Side-chain swaps in an antibody Fv against a zinc-ribbon protein

The target was a zinc-ribbon domain containing protein from Burkholderiales, possibly a single domain of it: MSTLIDRTKWSDASRRSSGHYDAQATEYEGIRCQCRKCTRSFVFSAEEQKTTYEVEKRFVWYLPKYCKECIDGD

The starting Fv, numbered sequentially along each chain, was: VH: QVQLVQSGAEVKKPGSSVKVSCKASGYTFGEYMIHWVRQAPGQGLEWIGWIFPGFDDIEYNEKFKGKATITADESTNTAYMELSSLRSEDTAVYYCARYDFTSDSMYWGQGTLVTVSS VL: DIQMTQSPSTLSASVGDRVTITCRSSQSIKHSNIISLLEWYQQKPGKAPKLLIYKISNLQSGVPARFSGSGSGTEFTLTISSLQPDDFATYYCFQLGPRQSTFGQGTKVEVK

Predicted complex (target, then binder):
Amino acid sequence: MSTLIDRTKWSDASRRSSGHYDAQATEYEGIRCQCRKCTRSFVFSAEEQKTTYEVEKRFVWYLPKYCKECIDGD
Amino acid sequence: QVQLVQSGAEVKKPGSSVKVSCKASGYTFGEYMIHWVRQAPGQGLEWIGWIFPGFDDIEYNEKFKGKATITADESTNTAYMELSSLRSEDTAVYYCARYDFTSDSMYWGQGTLVTVSS
Amino acid sequence: DIQMTQSPSTLSASVGDRVTITCRSSQSIKHSNIISLLEWYQQKPGKAPKLLIYKISNLQSGVPARFSGSGSGTEFTLTISSLQPDDFATYYCFQLGPRQSTFGQGTKVEVK
Repeated sequence: MSTLIDRTKWSDASRRSSGHYDAQATEYEGIRCQCRKCTRSFVFSAEEQKTTYEVEKRFVWYLPKYCKECIDGD
Repeated sequence: QVQLVQSGAEVKKPGSSVKVSCKASGYTFGEYMIHWVRQAPGQGLEWIGWIFPGFDDIEYNEKFKGKATITADESTNTAYMELSSLRSEDTAVYYCARYDFTSDSMYWGQGTLVTVSS
Repeated sequence: DIQMTQSPSTLSASVGDRVTITCRSSQSIKHSNIISLLEWYQQKPGKAPKLLIYKISNLQSGVPARFSGSGSGTEFTLTISSLQPDDFATYYCFQLGPRQSTFGQGTKVEVK
């Protein structure tokens, strides 16, 4: 799956809000996050970002709160 | 034409709770974050948290976790902030504010004075 | 979490003075492709804060040209090139990020 950013597939709000996402970026890069349940670091991958912002149309400031283990977790 | 109208001033006793409302109009409520900010008399601005109603997403200042509860009701275009276990240092004006990433504008409510006294 | 520290806490000045207020963040406002917003607000007693500068250096519509913002990395500055009577107020920097947001503690600009 391509990690290239296709801004034409972002939500309307995301396309207008260019100042908070690097306007020069041509590819998604992993974003380091901290899980709120287990407190461990995890990566919001480039592939996950593409799905989240271009398919699910979430605002491009969105970051996951929980790692995959804690979302599925017991 | 954007408006944020907050509930009226409240006088509360220590140990009680208060719930401040912020009714929004003039825009699509779920598309914008609502911030809550307080200011004690003679003191600076203190960020409490935000809610992004359309994405059901909430963030808190660590200082206020367990103290403040932020919610929103999209059917009434109203955001709420509840403070529990009130103390005298919680006496402050509480503001809601909408930040618009599109226009980089901030629209503030009129503020709600909460006074905590015996 | 990012901390924002303003200096000075209080500044005495006369009309016509050049005023500079500094805000320092505990860490960079850029995180991968995400850039936190850095803003400056003016507040007068009994009023809600008013946005002056957004994204470090952009002047909000309706704000006089004597206000300017600059900075990079962890240090940011609000400048009033020639202080006017309307500018006696308290100023706050504000960092708006995807996780948390933080005001500086404020700088009161008062008559000398």

Every effect reported here rests on a computed assessment of a predicted structure, and neither structures nor outcomes were measured.

1. The light-chain swaps I34->V and R99->K were together predicted to be neutral. In CDR-L1, the shorter valine still lay against target Y21 but no longer reached I31. In CDR-L3, lysine stayed on target L63, giving up a hydrogen bond to the P64 backbone but also escaping the like charge of R36. The starting design remained the template.

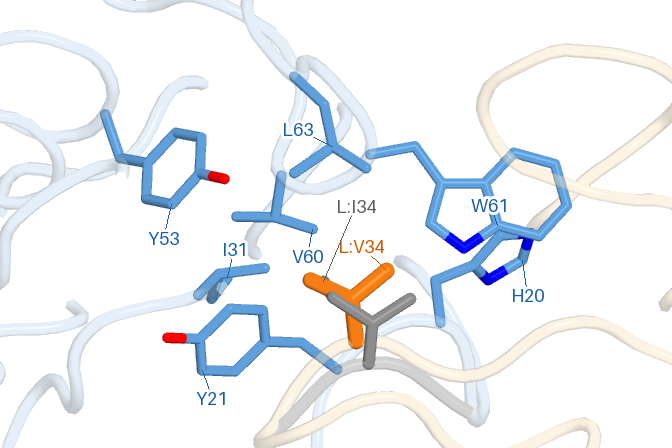
Light-chain I34->V near target Y21 and I31, with the old side chain gray, the new one orange and target residues blue. Only one of the repeated predictions is pictured each time, with dashes for its possible hydrogen bonds; the discussion ignores those that don't recur across predictions.

2. Light-chain S36->G left predicted binding about the same. Serine and glycine alike only grazed target W61, so this CDR-L1 hydroxyl appeared to contribute little. The swap was not kept.

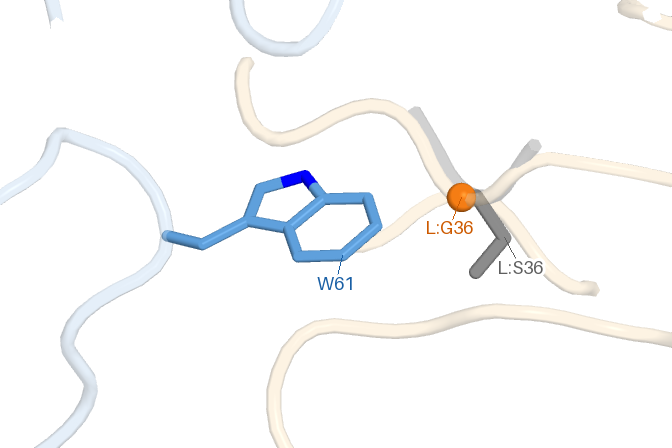
Light-chain S36->G beside target W61.

3. With heavy-chain F101->V and light-chain I34->R, predicted binding was weaker. The CDR-H3 phenylalanine had touched target S17, F59 and W61, whereas valine reached only S17. Arginine kept target Y21 and hydrogen-bonded to the V60 backbone, but lost I31. Both swaps reduced nonpolar contact, which may explain the decline, and both were discarded.

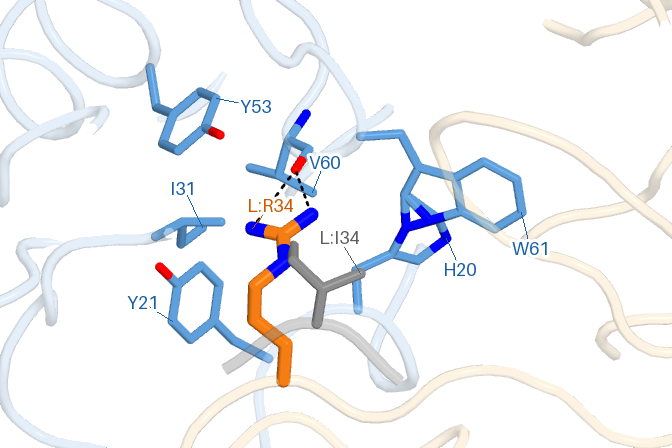
Light-chain I34->R among target Y21, I31 and V60.

4. Light-chain K30->R, H31->Q and S32->G came out ahead in the prediction. Arginine preserved the salt bridge to target D22 and also rested against that residue. Glutamine kept the hydrogen bond to the target R32 backbone while shifting its packing from R32 to I31, and glycine gave up a bond to the G30 backbone. Nearby, light-chain I34 gained target L63, and light-chain I35 gained a backbone hydrogen bond to target W61. CDR-L1 may have settled more closely, though no single swap could be credited. All three entered the template.

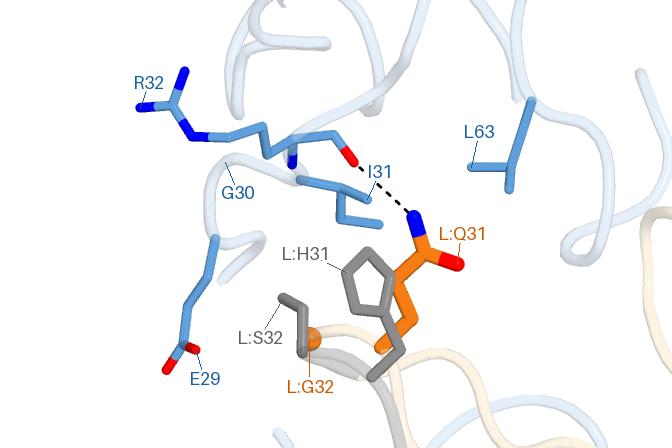
Light-chain H31->Q and S32->G beside target G30, I31 and R32.

5. The predicted effect of light-chain L96->R and G97->P was negative, and the template stood. Leucine had lain against target W61, while arginine merely brushed it and H20. Proline, like the glycine before it, hardly met W61, and the bond from light-chain I35 to that target residue disappeared. A long charged side chain or a stiffer CDR-L3 could have disturbed the fit around the tryptophan.

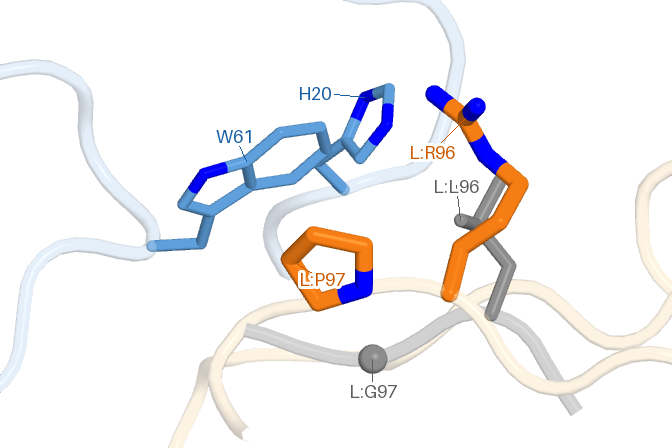
Light-chain L96->R and G97->P near target H20 and W61.

6. Heavy-chain F101->L with light-chain G32->H and P98->L was predicted to be deleterious. Heavy-chain position 101 traded target H20 and F59 for S17 and W61. The histidine hydrogen-bonded to target E29, and light-chain L98 added target H20 to the proline's partners, W61 and L63. These added contacts did not yield a better design, perhaps because an aromatic ring or the proline's rigidity had been lost. None of the swaps was retained.

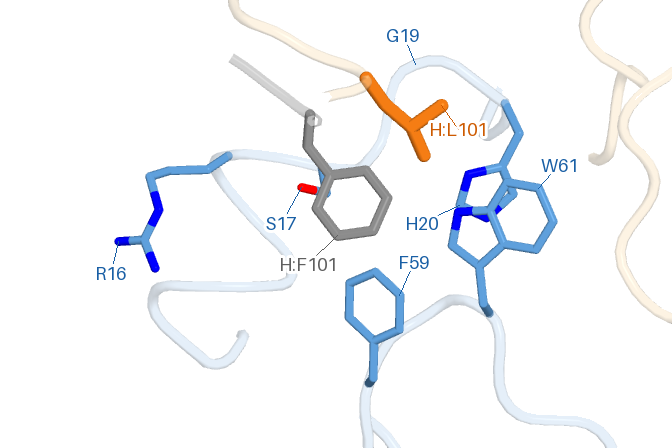
Heavy-chain F101->L among target S17, H20, F59 and W61.

7. Heavy-chain F55->A, E59->Q and Y99->N had a neutral predicted effect. In CDR-H2, alanine lost the packing on target R58 and F59, and glutamine lost the salt bridge to R36. In CDR-H3, asparagine left target H20. Those contacts seemed dispensable in this background, although the structure did not explain why so much could be spared. The template was unchanged.

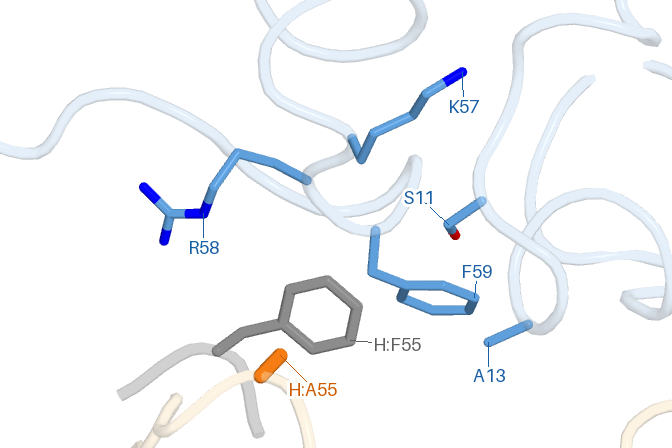
Heavy-chain F55->A near target R58 and F59.

8. Light-chain R99->Q was predicted to be neutral and was not adopted. Glutamine remained on target L63, without the hydrogen bond to the P64 backbone or the positive charge near R36. As with lysine in trial 1, the lost bond and the relieved repulsion may have offset each other, or both may have been minor.

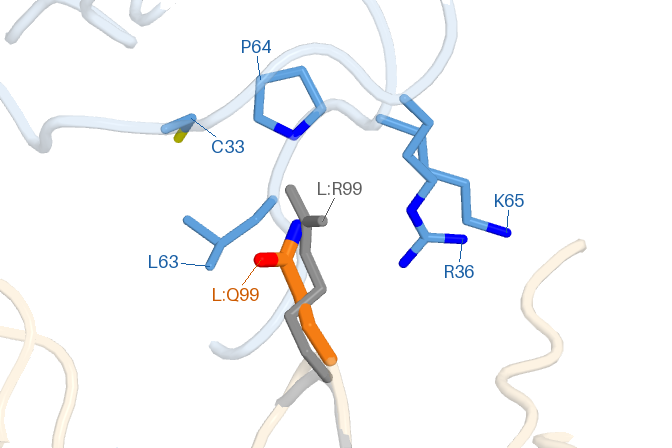
Light-chain R99->Q beside target R36, L63 and P64.

9. Heavy-chain F55->Y with light-chain I35->L and R99->A came out level with the template, which stayed in place. Tyrosine exchanged packing on target R58 and F59 for a hydrogen bond to S11. Leucine lay on target G19 instead of D22 but kept both backbone hydrogen bonds, to H20 and W61, which plausibly explains why it was tolerated. Alanine lost target L63, suggesting that even this contact of light-chain position 99 was optional.

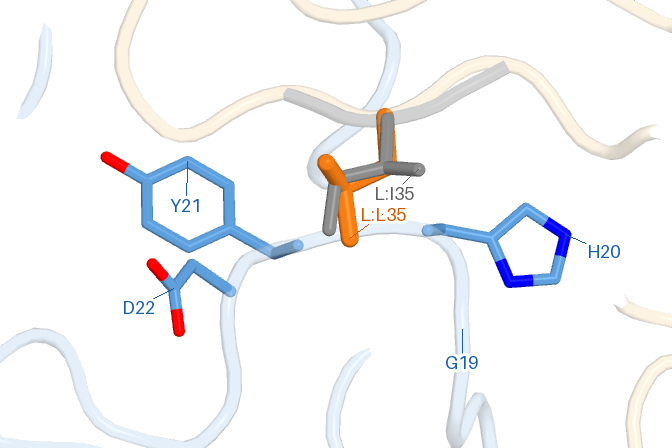
Light-chain I35->L beside target G19, H20 and D22.

10. For light-chain N33->D and I34->L, predicted binding was far weaker. The asparagine had packed against target Y21 and hydrogen-bonded to both Y21 and the E27 backbone. Aspartate lost these interactions and, despite keeping the backbone bond to D22 and adding one to E29, placed a negative charge near E29. Leucine kept target Y21 and I31 and gained H20, but lost W61 and L63. Repulsion and poorer packing could both have contributed, and the pair was rejected.

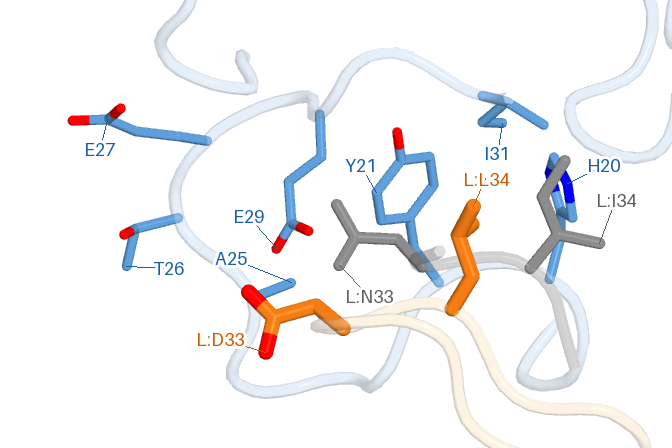
Light-chain N33->D and I34->L among target Y21, E27, E29 and I31.

11. Heavy-chain I58->D and light-chain L96->N were predicted to be beneficial. The CDR-H2 isoleucine had held target K65 only through a backbone hydrogen bond; aspartate kept that bond and added a salt bridge to the lysine. Asparagine packed on target W61, as leucine had. The new charge pair was the more evident explanation, but it was not tested alone. Both swaps were carried forward.

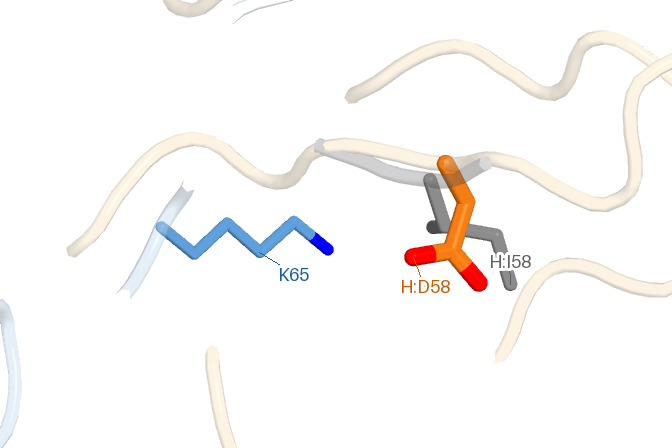
Heavy-chain I58->D beside target K65.

12. Heavy-chain E59->Q with light-chain I34->L and R99->I came out behind in the prediction and was set aside. Glutamine again lost the salt bridge to target R36, and isoleucine made only glancing contact with L63. Leucine, as in trial 10, failed to reach target W61 and L63. Because the same heavy-chain swap and several replacements of light-chain R99 had appeared in neutral trials, light-chain I34->L was the likeliest cause.

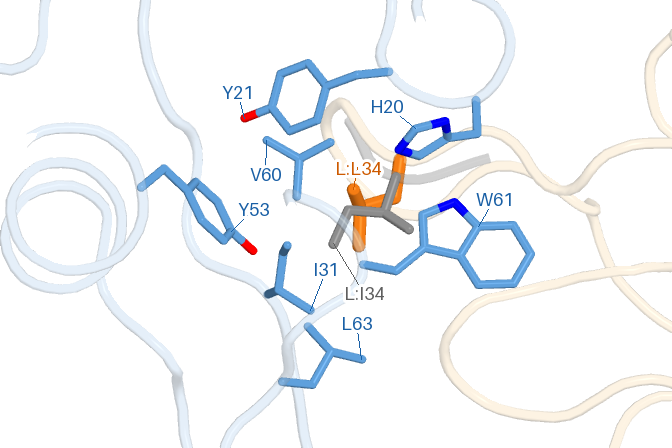
Light-chain I34->L among target Y21, I31, W61 and L63.

13. Heavy-chain E31->P and light-chain N96->Y made no clear difference to predicted binding. In CDR-H1, proline replaced a salt bridge to target R16 with packing on A13 and F59, while tyrosine scarcely touched target W61. The new nonpolar contacts may have balanced the losses. Neither swap joined the template.

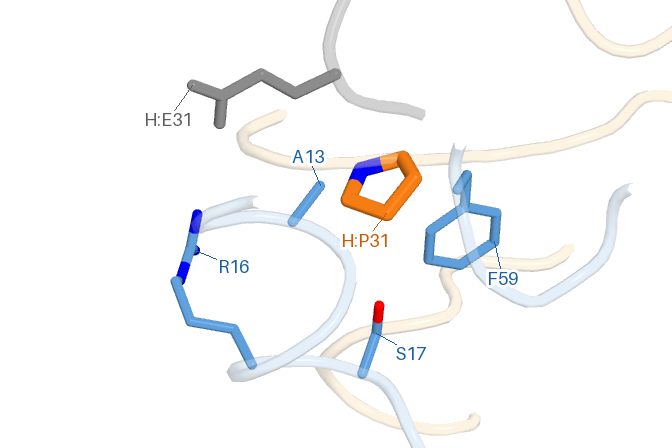
Heavy-chain E31->P near target A13, R16 and F59.

14. With heavy-chain F101->W alone, predicted binding was stronger. Tryptophan met the same target residues as phenylalanine, S17, H20 and F59, so its larger ring presumably covered that surface more fully. This agreed with the declines in trials 3 and 6, where smaller aliphatic residues occupied the position alongside other swaps. The tryptophan became part of the template.

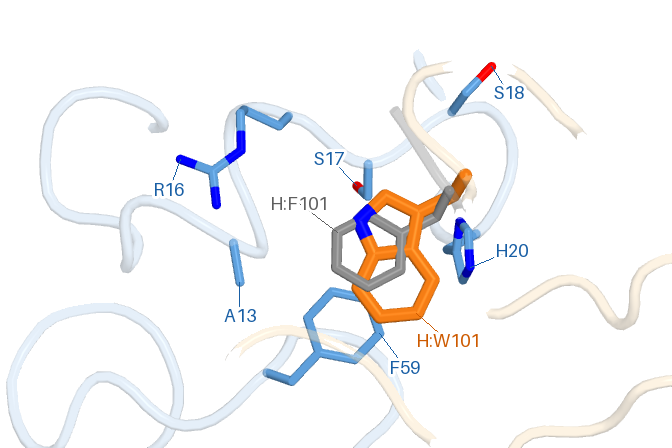
Heavy-chain F101->W against target S17, H20 and F59.

15. The predicted effect of heavy-chain F55->L and D57->F with light-chain G32->F was strongly negative. Heavy-chain F55 had by then spread across target S11, A13, R58 and F59, with a backbone hydrogen bond to R58; leucine retained only F59. The new phenylalanines packed on target W61 and Y62 (heavy-chain) and I31 (light-chain), while heavy-chain W101 lost target F59 and light-chain I34 lost target W61. Since alanine at heavy-chain position 55 had been tolerated earlier, the added bulk may have mattered more by displacing existing contacts. The template was retained.

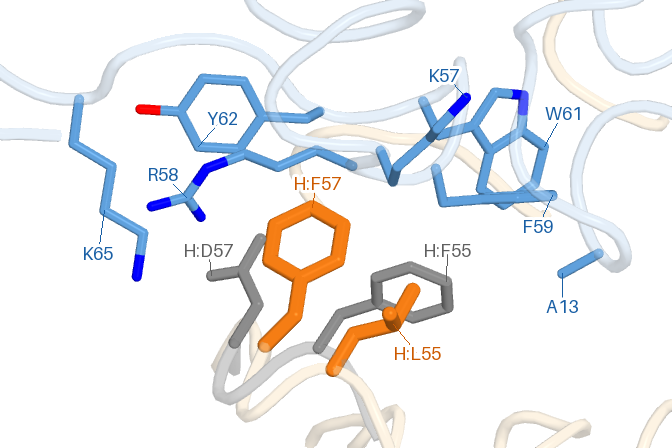
Heavy-chain F55->L and D57->F near target R58, F59, W61 and Y62.

16. Heavy-chain D57->E with light-chain N33->I and I34->Q fell far behind in the prediction. Glutamate formed a salt bridge with target R58, and glutamine, though it left Y21, hydrogen-bonded to Y53 and the backbone of V60, W61 and Y62. Isoleucine kept the backbone bond to target D22 and touched Y28, but lacked the asparagine's bonds to Y21 and E27. The new polar contacts apparently could not repay losses around target Y21, echoing trial 10. All three swaps were dropped.

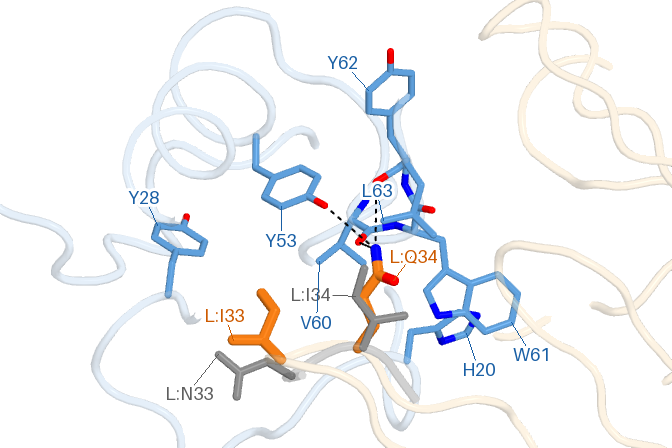
Light-chain N33->I and I34->Q near target Y28, Y53, V60, W61 and Y62.

17. Light-chain P98->W was predicted to be strongly deleterious and was not kept. Proline had nestled against target W61 and L63; tryptophan held L63 but exchanged W61 for H20. Heavy-chain F55 also lost its packing on target S11, A13 and R58, suggesting that the change in CDR-L3 had shifted the wider interface.

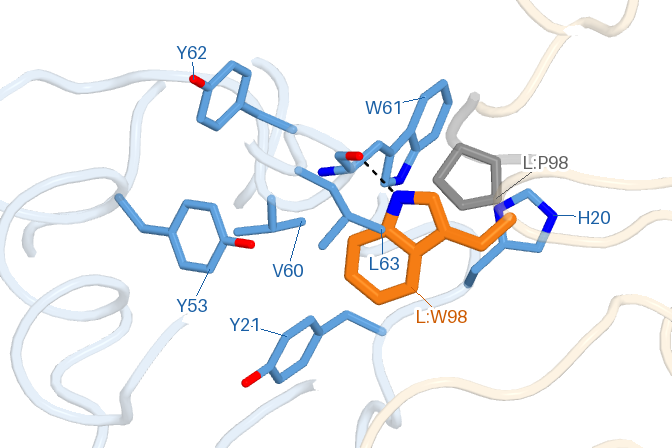
Light-chain P98->W among target H20, W61 and L63.

18. Light-chain P98->M likewise gave far weaker predicted binding, leaving the template as it was. Methionine only skimmed target R32, W61 and L63, and heavy-chain F55 again lost target S11 and R58. With leucine and tryptophan also appearing in poorer designs, the position seemed to depend on proline's compact shape or its constraint on the loop.

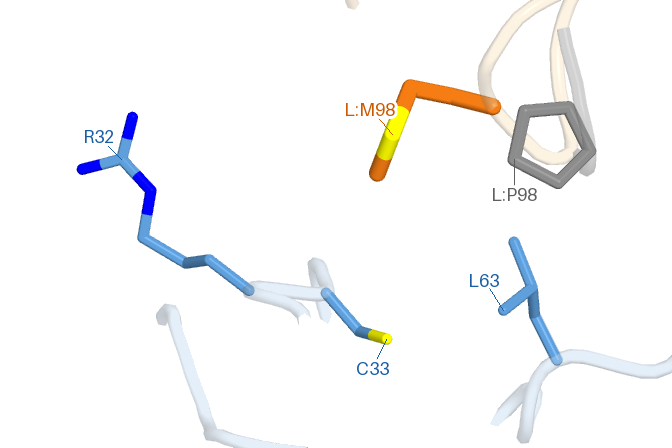
Light-chain P98->M near target R32 and L63, with the old binder laid onto the new pose.

The best design was the template from trial 14, carrying heavy-chain I58->D and F101->W and light-chain K30->R, H31->Q, S32->G and L96->N. It came out far ahead of the start in the prediction, with a confidently modelled interface: VH: QVQLVQSGAEVKKPGSSVKVSCKASGYTFGEYMIHWVRQAPGQGLEWIGWIFPGFDDDEYNEKFKGKATITADESTNTAYMELSSLRSEDTAVYYCARYDWTSDSMYWGQGTLVTVSS VL: DIQMTQSPSTLSASVGDRVTITCRSSQSIRQGNIISLLEWYQQKPGKAPKLLIYKISNLQSGVPARFSGSGSGTEFTLTISSLQPDDFATYYCFQNGPRQSTFGQGTKVEVK

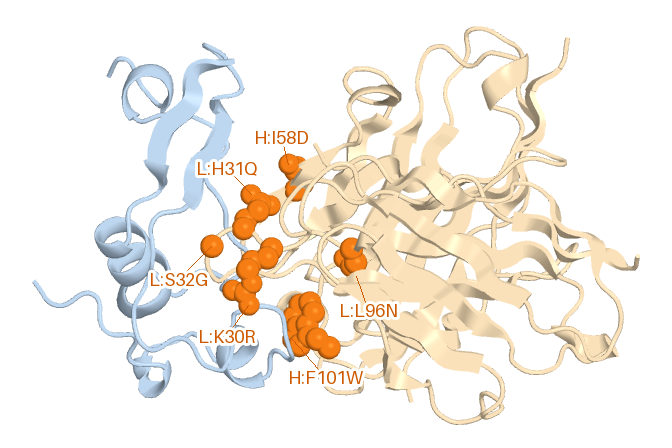
The final complex, with the target pale blue, the binder pale orange and side chains that differ from the start as orange spheres.

The predictions favored a binder that gripped two target loops, one around H20, Y21 and D22 and the other from F59 to K65. In the light chain, this meant a neutral hydrogen-bonding asparagine at 33 for target Y21 and E27, isoleucine at 34 spanning target Y21, I31, W61 and L63, backbone bonds from 35 to target H20 and W61, and proline at 98 against target W61 and L63. In the heavy chain, the clearest preference was for a large aromatic at 101, ideally tryptophan, over target S17, H20 and F59. Complementary charges, light-chain R30 for target D22 and heavy-chain D58 for target K65, were also favored, though only within combined swaps. Light-chain positions 36 and 99 were comparatively permissive.

The predictions argued most directly against replacing light-chain P98. With less certainty, because the swaps came in groups, they also disfavored replacing light-chain N33, including with an acid near target E29; putting leucine, arginine or glutamine at light-chain 34; shrinking heavy-chain 101; and adding bulk at light-chain 32 or heavy-chain 57.